An antibody Fv against a putative actinomycete adhesin

The target was a putative adhesin from Actinomycetes, possibly a single domain of the full protein. Its site spanned several strands and neighbouring loops, a surface rich in charged and small polar side chains.

Target sequence: MRSDDGSVTAKGFAEPLEVRSADGAVRVGDTTGPLELHTDDASVRALGVASRSVRVSTQDGSVTLELGVVPDLVESRSDDGSISIGLPRDTSYRIETGSDDGSVDVSVPRDEGSAHVVTAHTQDGSVTVRNVD

Starting antibody: VH: DVQLQESGPSLVKPSQTLSLTCSVTGDSNTIEPWSWIRKFPGNRLEYMGYVNSTGNTYYNPSLKSRISITRDTSKNQYYLDLNSVTTEDTATYYCANMDLKYWGQGTLVTVSA VL: DIVLTQSPATLSVTPGNSVSLSCRASQSVDFNLHWYQQKSHESPRLLIKYGDALLSGIPSRFSGSGSGTDFTLSINSVETEDFGMYFCQQSKSKLQTFGGGTKLEIK

A model of the two together, with the target as the first chain:
């Protein structure tokens, strides 16, 4: 799916989903297939994500991502926006995070040998990785 | 599910330190950040701050010189200390998780001579 | 600080009618606006997160809309159990803030 100026809303996709938006806000929910979201300046909100593979990138927008199932791979990147990732409880993750000028707050169990890889990087925003229900 | 309960004194004298405990039960995994919030008379809610799983804190700038939030992970307990209280600190105090989804029952603390 | 302004301060309604509650932010909070109900002698109860995501167990007569600075909580066919205080809360900044609340009361 692609949009230059309009907001994008997508729910309930079982197939691989790719969304590209220049300036329109992106709302995604209840996906089960691989998920890839890209925007330039708009914020991304993805809730109820049951995808095992998730990639999200933006330049200046913020990323809010909440997983409903334990993922195999989450990659999230922003230049100036903040990144918030919610992960299922009762497992451990291999976490790779960074921010040049913002804070990083990781409160999930970490295991460098975990098959569940979560990466989140921004330059000026903050990164939060936390458990959710 | 997660259950939270605040405990501590209900009456504190001006200039003393208000000290409260949040006890967390019900879930064996308590590694997430925990917050303190207070509700003043007149229904104004104020976020006070949090402590995260690594012991790092964030404090409301209006309280930064007076507030301390700490934890004891072996007991699943989280603590609020507010120094040099005045009558303006009279409020109902709540602990909550980072997403503010799970809240304690609240405890009223009155600051009075 | 991000200031959240709720209106009206009090809303009187006859059960069965529908209402809308407003929350306006002093600057954009993107999707980071959440709605709470608080009844007398109870703790706040999260109803809606991220503008429009209804929590599990919350009746479907509750709904949320908006993004950026203007947000609305709607209750279709208000029931007697719905009376109480409603607060909005933003989580865009580390200093989370709350609106002043709307009291929903029986007309």
């Amino acid at each position: 799916m692609r949009s230059d100026d309009g907001s994008v809303t997508a729910k309930g996709f079982a197939e691989p989903l790719e969304v590209r938006s220049a300036d329109g806000a992106v709302r995604v929910g209840d996906t089960t297939g691989p998920l890839e979201l890209h925007t330039d300046d708009a914020s991304v909100r993805a809730l109820g994500v049951a995808s095992r593979s998730v990639r999200v990138s933006t330049q200046d927008g913020s990323v809010t991502l909440e997983l409903g199932v334990v993922p195999d791979l989450v990659e999230s990147r922003s230049d100036d926006g903040s990144i918030s990732i919610g992960l299922p409880r009762d497992t451990s993750y291999r976490i790779e995070t960074g921010s040049d000028d913002g804070s990083v707050d990781v409160s999930v169990p970490r295991d460098e040998g975990s098959a569940h890889v979560v990466t989140a990087h921004t330059q000026d925003g903050s990164v939060t990785v936390r458990n959710v229900d | 599910d997660v259950q939270l309960q605040e405990s501590g004194p209900s009456l504190v004298k001006p200039s003393q330190t208000l000290s409260l405990t949040c006890s967390v039960t019900g879930d064996s995994n308590t590694i997430e950040p925990w917050s303190w919030i207070r509700k003043f008379p007149g229904n104004r809610l104020e976020y006070m701050g949090y402590v995260n799983s690594t012991g790092n804190t964030y404090y409301n700038p209006s309280l930064k010189s007076r507030i301390s939030i700490t934890r004891d992970t072996s007991k699943n307990q989280y603590y609020l200390d507010l120094n040099s209280v005045t009558t303006e600190d009279t409020a109902t105090y709540y602990c909550a998780n980072m997403d503010l989804k799970y809240w304690g029952q609240g405890t009223l603390v009155t600051v009075s001579a | 600080d991000i200031v959240l302004t709720q209106s009206p301060a009090t809303l009187s309604v006859t059960p069965g009618n529908s209402v809308s509650l407003s929350c306006r932010a002093s600057q954009s909070v993107d999707f980071n606006l959440h709605w709470y109900q608080q009844k007398s002698h109870e703790s706040p109860r999260l109803l809606i997160k991220y503008g429009d995501a209804l929590l599990s167990g919350i009746p479907s007569r509750f709904s949320g809309s908006g993004s950026g600075t203007d947000f609305t909580l709607s209750i279709n066919s208000v029931e007697t159990e719905d009376f109480g205080m409603y607060f909005c809360q933003q989580s865009k900044s580390k200093l989370q803030t709350f609106g002043g609340g709307t009291k929903l009361e029986i007309k």

Residues are numbered sequentially along each chain; those marked heavy or light belong to the antibody, and the partners they touch belong to the target. All structures and binding effects came from computation, not experiment.

The first design combined heavy I31F + light K94D. Heavy Ile31 had rested on Pro109, and light Lys94 had hydrogen-bonded to Ser103. The predicted binding outlook was positive, and this became the running best. Heavy Phe31 covered both Val108 and Pro109, while light Asp94 found no steady partner and heavy Ser53 left Ser107. The broader nonpolar contact may have helped, though neither swap was tested alone.

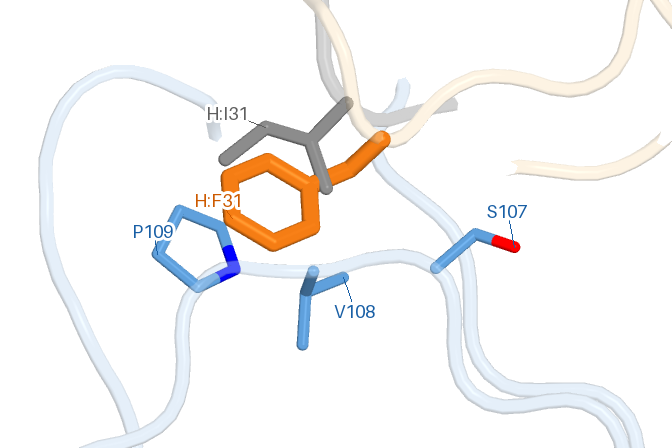
Heavy I31F beside target Ser107, Val108 and Pro109, with the old side chain gray, the new one orange and target residues blue. These views use one predicted model apiece and draw its polar contacts as dashes; a bond that most other predictions lack is treated as absent in the text.

Next came heavy Y50H + light D52N. Heavy Tyr50 had only grazed Asp105, whereas light Asp52 had formed salt bridges with Arg27 and Arg45. On this prediction, the pair would make binding much weaker. No reliable pose emerged. Removing a negative charge beside the arginines was a plausible cause, but the histidine could have contributed.

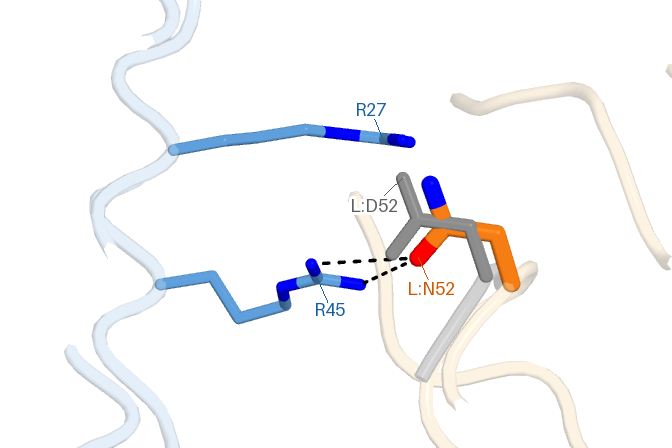
Light D52N with target Arg27 and Arg45.

Heavy M98L + light D94K altered residues with no steady target contact. Introducing them brought a predicted decline in binding. The antibody sat differently, with heavy Leu98 against Asn131 and light Lys94 paired with Asp90. These contacts belonged to another pose and said little about either swap in the original one.

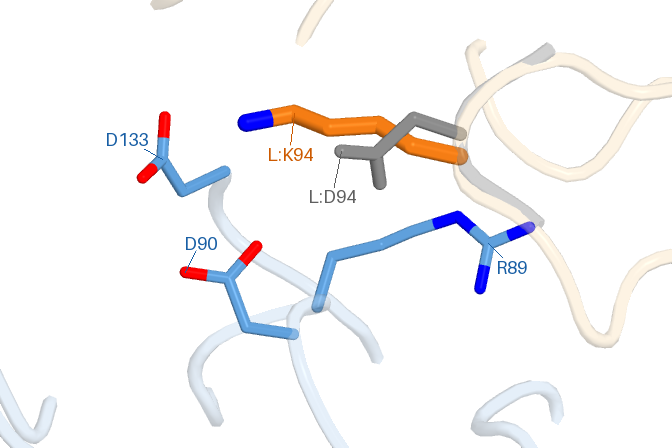
Light D94K near target Arg89, Asp90 and Asp133, with the old binder laid onto the new pose.

Heavy T54D + M98L also changed positions without a steady partner. The modelled grip tightened, and both swaps entered the running best. Heavy Asp54 just reached Arg110, while heavy Leu98 made no lasting contact. Attraction between the opposite charges may have helped, although so light a touch explained little.

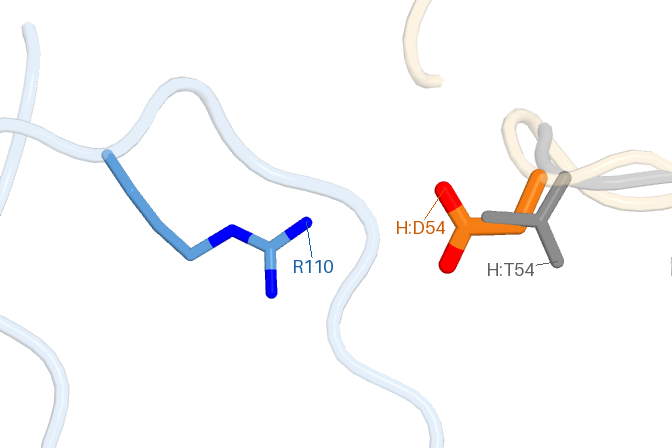
Heavy T54D with target Arg110.

In heavy E32Y + Y50F, Glu32 had been salt-bridged to Arg89 and Tyr50 had brushed Asp105. The computed verdict was greatly reduced binding. Heavy Tyr32 hydrogen-bonded to Arg89 and lay against it and Asn131, while heavy Phe50 still skimmed Asp105. In this setting, the new contacts may not have repaid the lost charge pair.

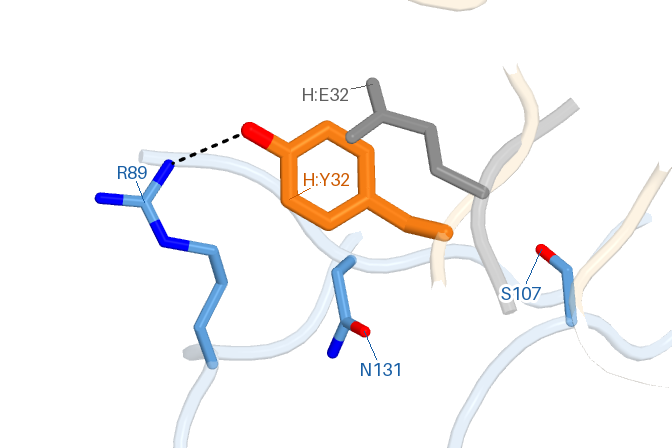
Heavy E32Y among target Arg89, Ser107 and Asn131.

The following design took heavy E32Y + heavy Y50F + light D94K, replacing the same Arg89 and Asp105 partners along with the unengaged light Asp94. Its predicted outlook was negative. Heavy Tyr32 only grazed Ser107 and Arg130, heavy Phe50 had no steady contact, and light Lys94 brushed Ser103. Heavy Thr30 and Phe31 settled against Arg89, but Phe31 left Val108 and Pro109, and heavy Asn29 lost a hydrogen bond to Asn131. The setback was smaller than without D94K, suggesting that lysine helped here.

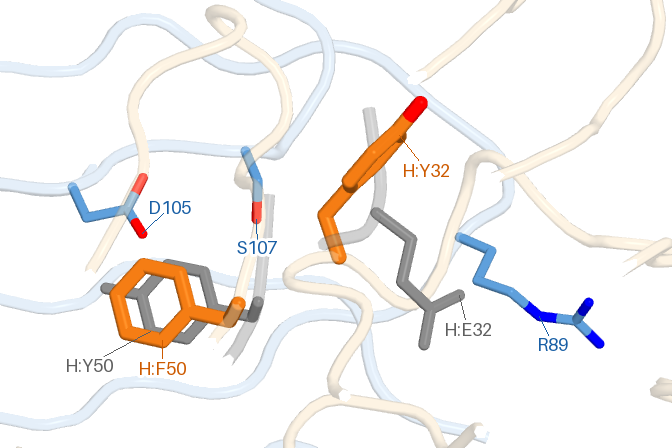
Heavy E32Y + Y50F near target Arg89, Asp105 and Ser107.

With heavy Y50F + light D94K + light Q96N, only the tyrosine had touched the target, faintly at Asp105. The prediction was that these would make binding stronger, and all were carried forward. Light Lys94, the starting residue restored, hydrogen-bonded to Ser103 and formed a salt bridge with Asp105. Heavy Phe50 and light Asn96 made no steady contact. A positive charge plausibly suited this acidic spot, but its value seemed to depend on its companions, since earlier designs had improved without it and declined with it.

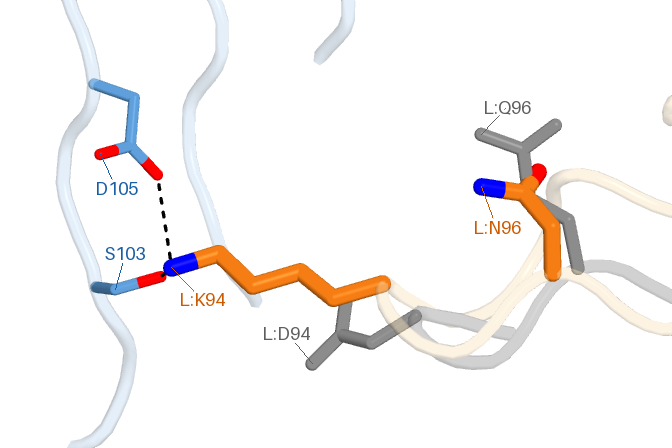
Light D94K + Q96N with target Ser103 and Asp105.

Heavy N29A + L98F replaced an asparagine that skimmed Arg89 and Asn131 and a leucine that skimmed Arg130. Their introduction gave a steep decline in predicted binding. Heavy Ala29 lost touch with the target, while heavy Phe98 pressed on Arg130. The contacts did not explain so large a loss; altered loop shape or crowding were possibilities.

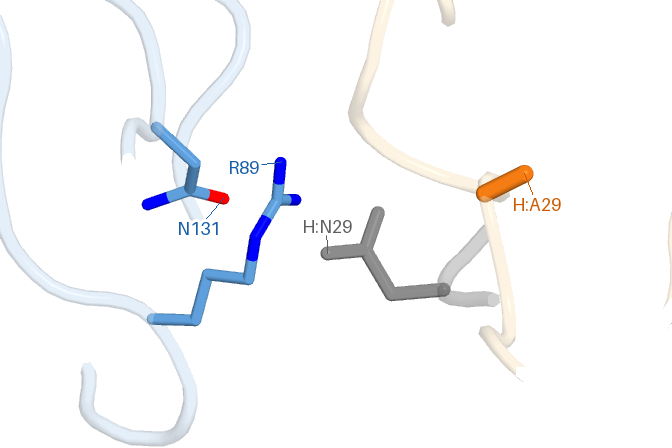
Heavy N29A near target Arg89 and Asn131.

Then came heavy D99W + light D30M. Heavy Asp99 had lain against Arg130 in a salt bridge, though close to the like-charged Glu66. Light Asp30 had sat against Ser43, hydrogen-bonding to it and Ser62. The computed grip loosened sharply, leaving no dependable pose. Larger, mostly nonpolar side chains probably could not replace these polar links.

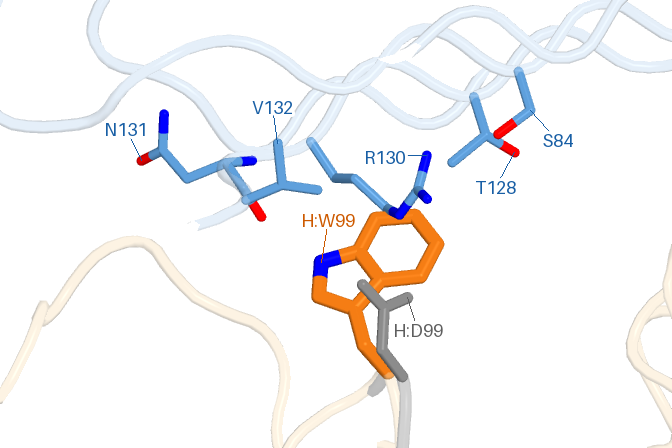
Heavy D99W near target Ser84, Thr128, Arg130, Asn131 and Val132, with the variant laid onto the earlier design's pose.

Heavy E32Y + P33A involved the glutamate paired with Arg89 and a proline resting on Ser107. The predicted verdict was improved binding, making this the running best. Heavy Tyr32 now lay across Ser107, Val108 and Pro109, and heavy Phe31 moved from the latter two to Arg89, Asn131 and Val132. Heavy Ala33 barely reached Ser107, and light Lys94 lost its bond to Ser103. Removing proline may have let the loop seat both rings, which would fit the poorer showing of Tyr32 beside Pro33, although those designs differed elsewhere too.

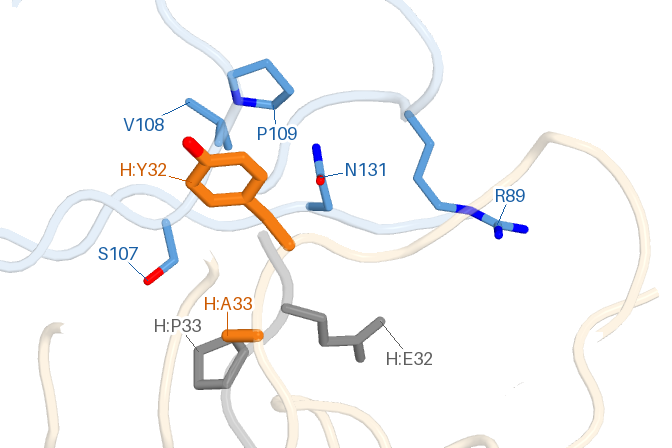
Heavy E32Y + P33A with target Arg89, Ser107, Val108, Pro109 and Asn131.

Heavy K101T + light Y50I came next. Heavy Lys101 had lain against Asp133 in a salt bridge. Light Tyr50 had nestled among Arg45, Leu47, Thr64 and Glu66, with hydrogen bonds to Glu66 and Arg130 and a backbone one involving Arg45. The modelled outlook was strongly negative, and no pose could be trusted. Losing the charge pair, the tyrosine's ring and hydroxyl, or both could have been responsible.

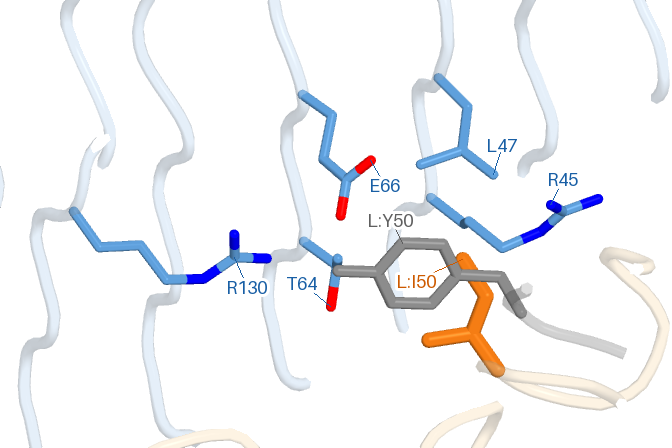
Light Y50I among target Arg45, Leu47, Thr64, Glu66 and Arg130.

Heavy Y32F + light Y50V + light D52P changed the ring on Ser107, Val108 and Pro109, the same nestled tyrosine, and the aspartate paired with Arg45. As predicted, they would make binding far weaker. The pose was again uncertain. Valine probably filled too little of the tyrosine's space, and proline removed a charge while constraining the backbone, but the effects could not be separated.

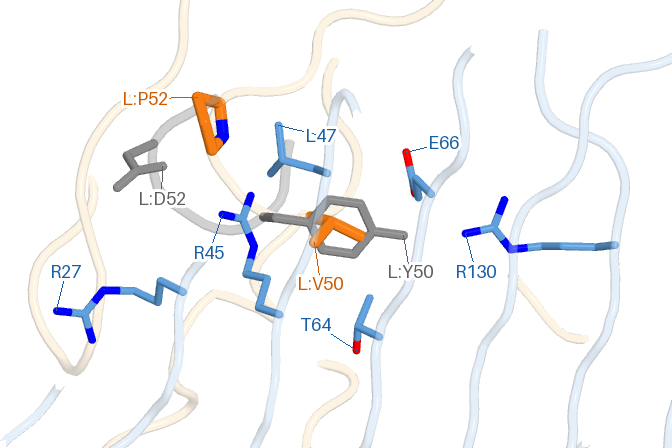
Light Y50V + D52P near target Arg27, Arg45, Leu47, Thr64, Glu66 and Arg130.

In heavy A33L + light Y50F, the alanine had scarcely touched Ser107, while the tyrosine had bonded to Glu66 and Arg130. Introducing the pair produced a large computed decline, without a credible pose. Phenylalanine kept the ring, so the missing hydroxyl may have mattered; alternatively, leucine may have crowded the heavy loop.

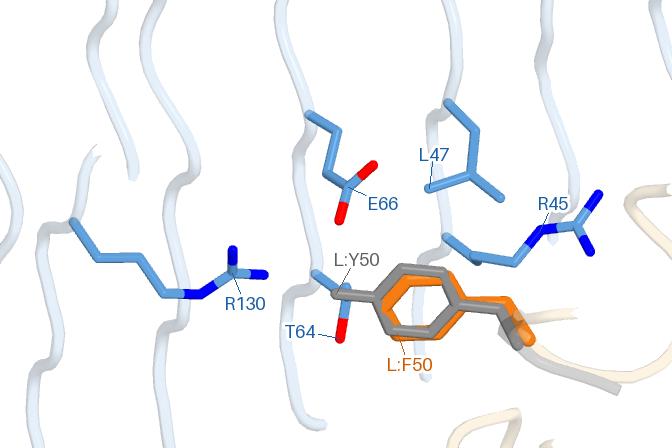
Light Y50F with target Arg45, Leu47, Thr64, Glu66 and Arg130.

Light F31E + Y50D exchanged a phenylalanine spread over Ala25, Arg27, Ser43, Val44 and Arg45, together with the tyrosine beside Leu47 and Glu66. The predicted grip loosened greatly, and no convincing pose was found. Despite the nearby arginines, acids probably could not replace the broad ring contacts, and light Asp50 risked repelling Glu66.

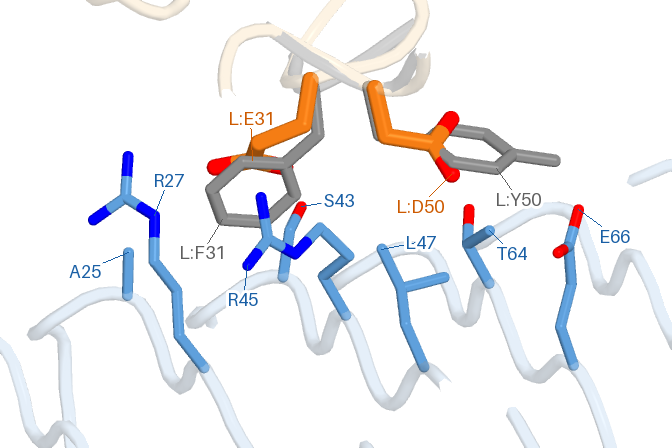
Light Y50D + F31E near target Ala25, Arg27, Ser43, Arg45, Leu47, Thr64 and Glu66, with the variant laid onto the earlier design's pose.

The best design overall carried heavy I31F + E32Y + P33A + Y50F + T54D + M98L and light Q96N, with light Lys94 restored. It was predicted to bind far better than the start, through a confidently modelled interface.

Final antibody: VH: DVQLQESGPSLVKPSQTLSLTCSVTGDSNTFYAWSWIRKFPGNRLEYMGFVNSDGNTYYNPSLKSRISITRDTSKNQYYLDLNSVTTEDTATYYCANLDLKYWGQGTLVTVSA VL: DIVLTQSPATLSVTPGNSVSLSCRASQSVDFNLHWYQQKSHESPRLLIKYGDALLSGIPSRFSGSGSGTDFTLSINSVETEDFGMYFCQQSKSKLNTFGGGTKLEIK

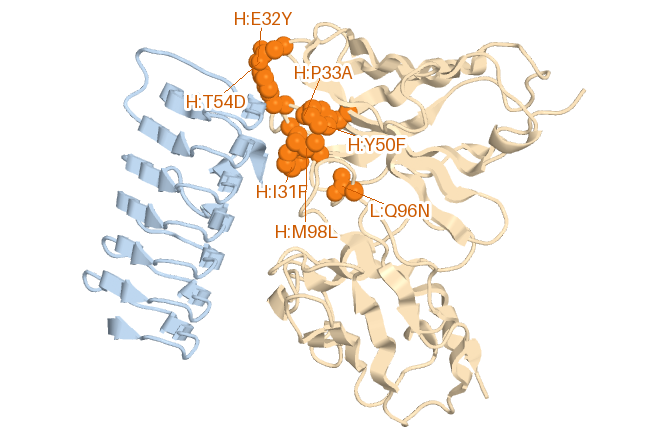
The whole final complex, with the target pale blue, the binder pale orange and side chains that differ from the start as orange spheres.

The predictions favored aromatic rings laid across this target: light Phe31 over Arg27 and Arg45, light Tyr50 by Leu47 with its hydroxyl available to Glu66 and Arg130, heavy Phe31 by Arg89 and Val132, and heavy Tyr32 over Val108 and Pro109, with a small residue at heavy 33. Around them, the favored design matched charges. Light Asp52, heavy Asp54 and heavy Asp99 met Arg45, Arg110 and Arg130, while light Lys49, light Lys94 and heavy Lys101 met Glu66, Asp105 and Asp133. Heavy Asn29, Asn52 and Tyr102 added hydrogen bonds near Asp90, Ser107 and Asp133, respectively.

Although the swaps always came in combination, the predictions argued against replacing light Tyr50 or Phe31, removing the charges at light 52, heavy 99 or heavy 101, stripping the polar groups from heavy 29 or light 30, and placing leucine at heavy 33 or phenylalanine at heavy 98.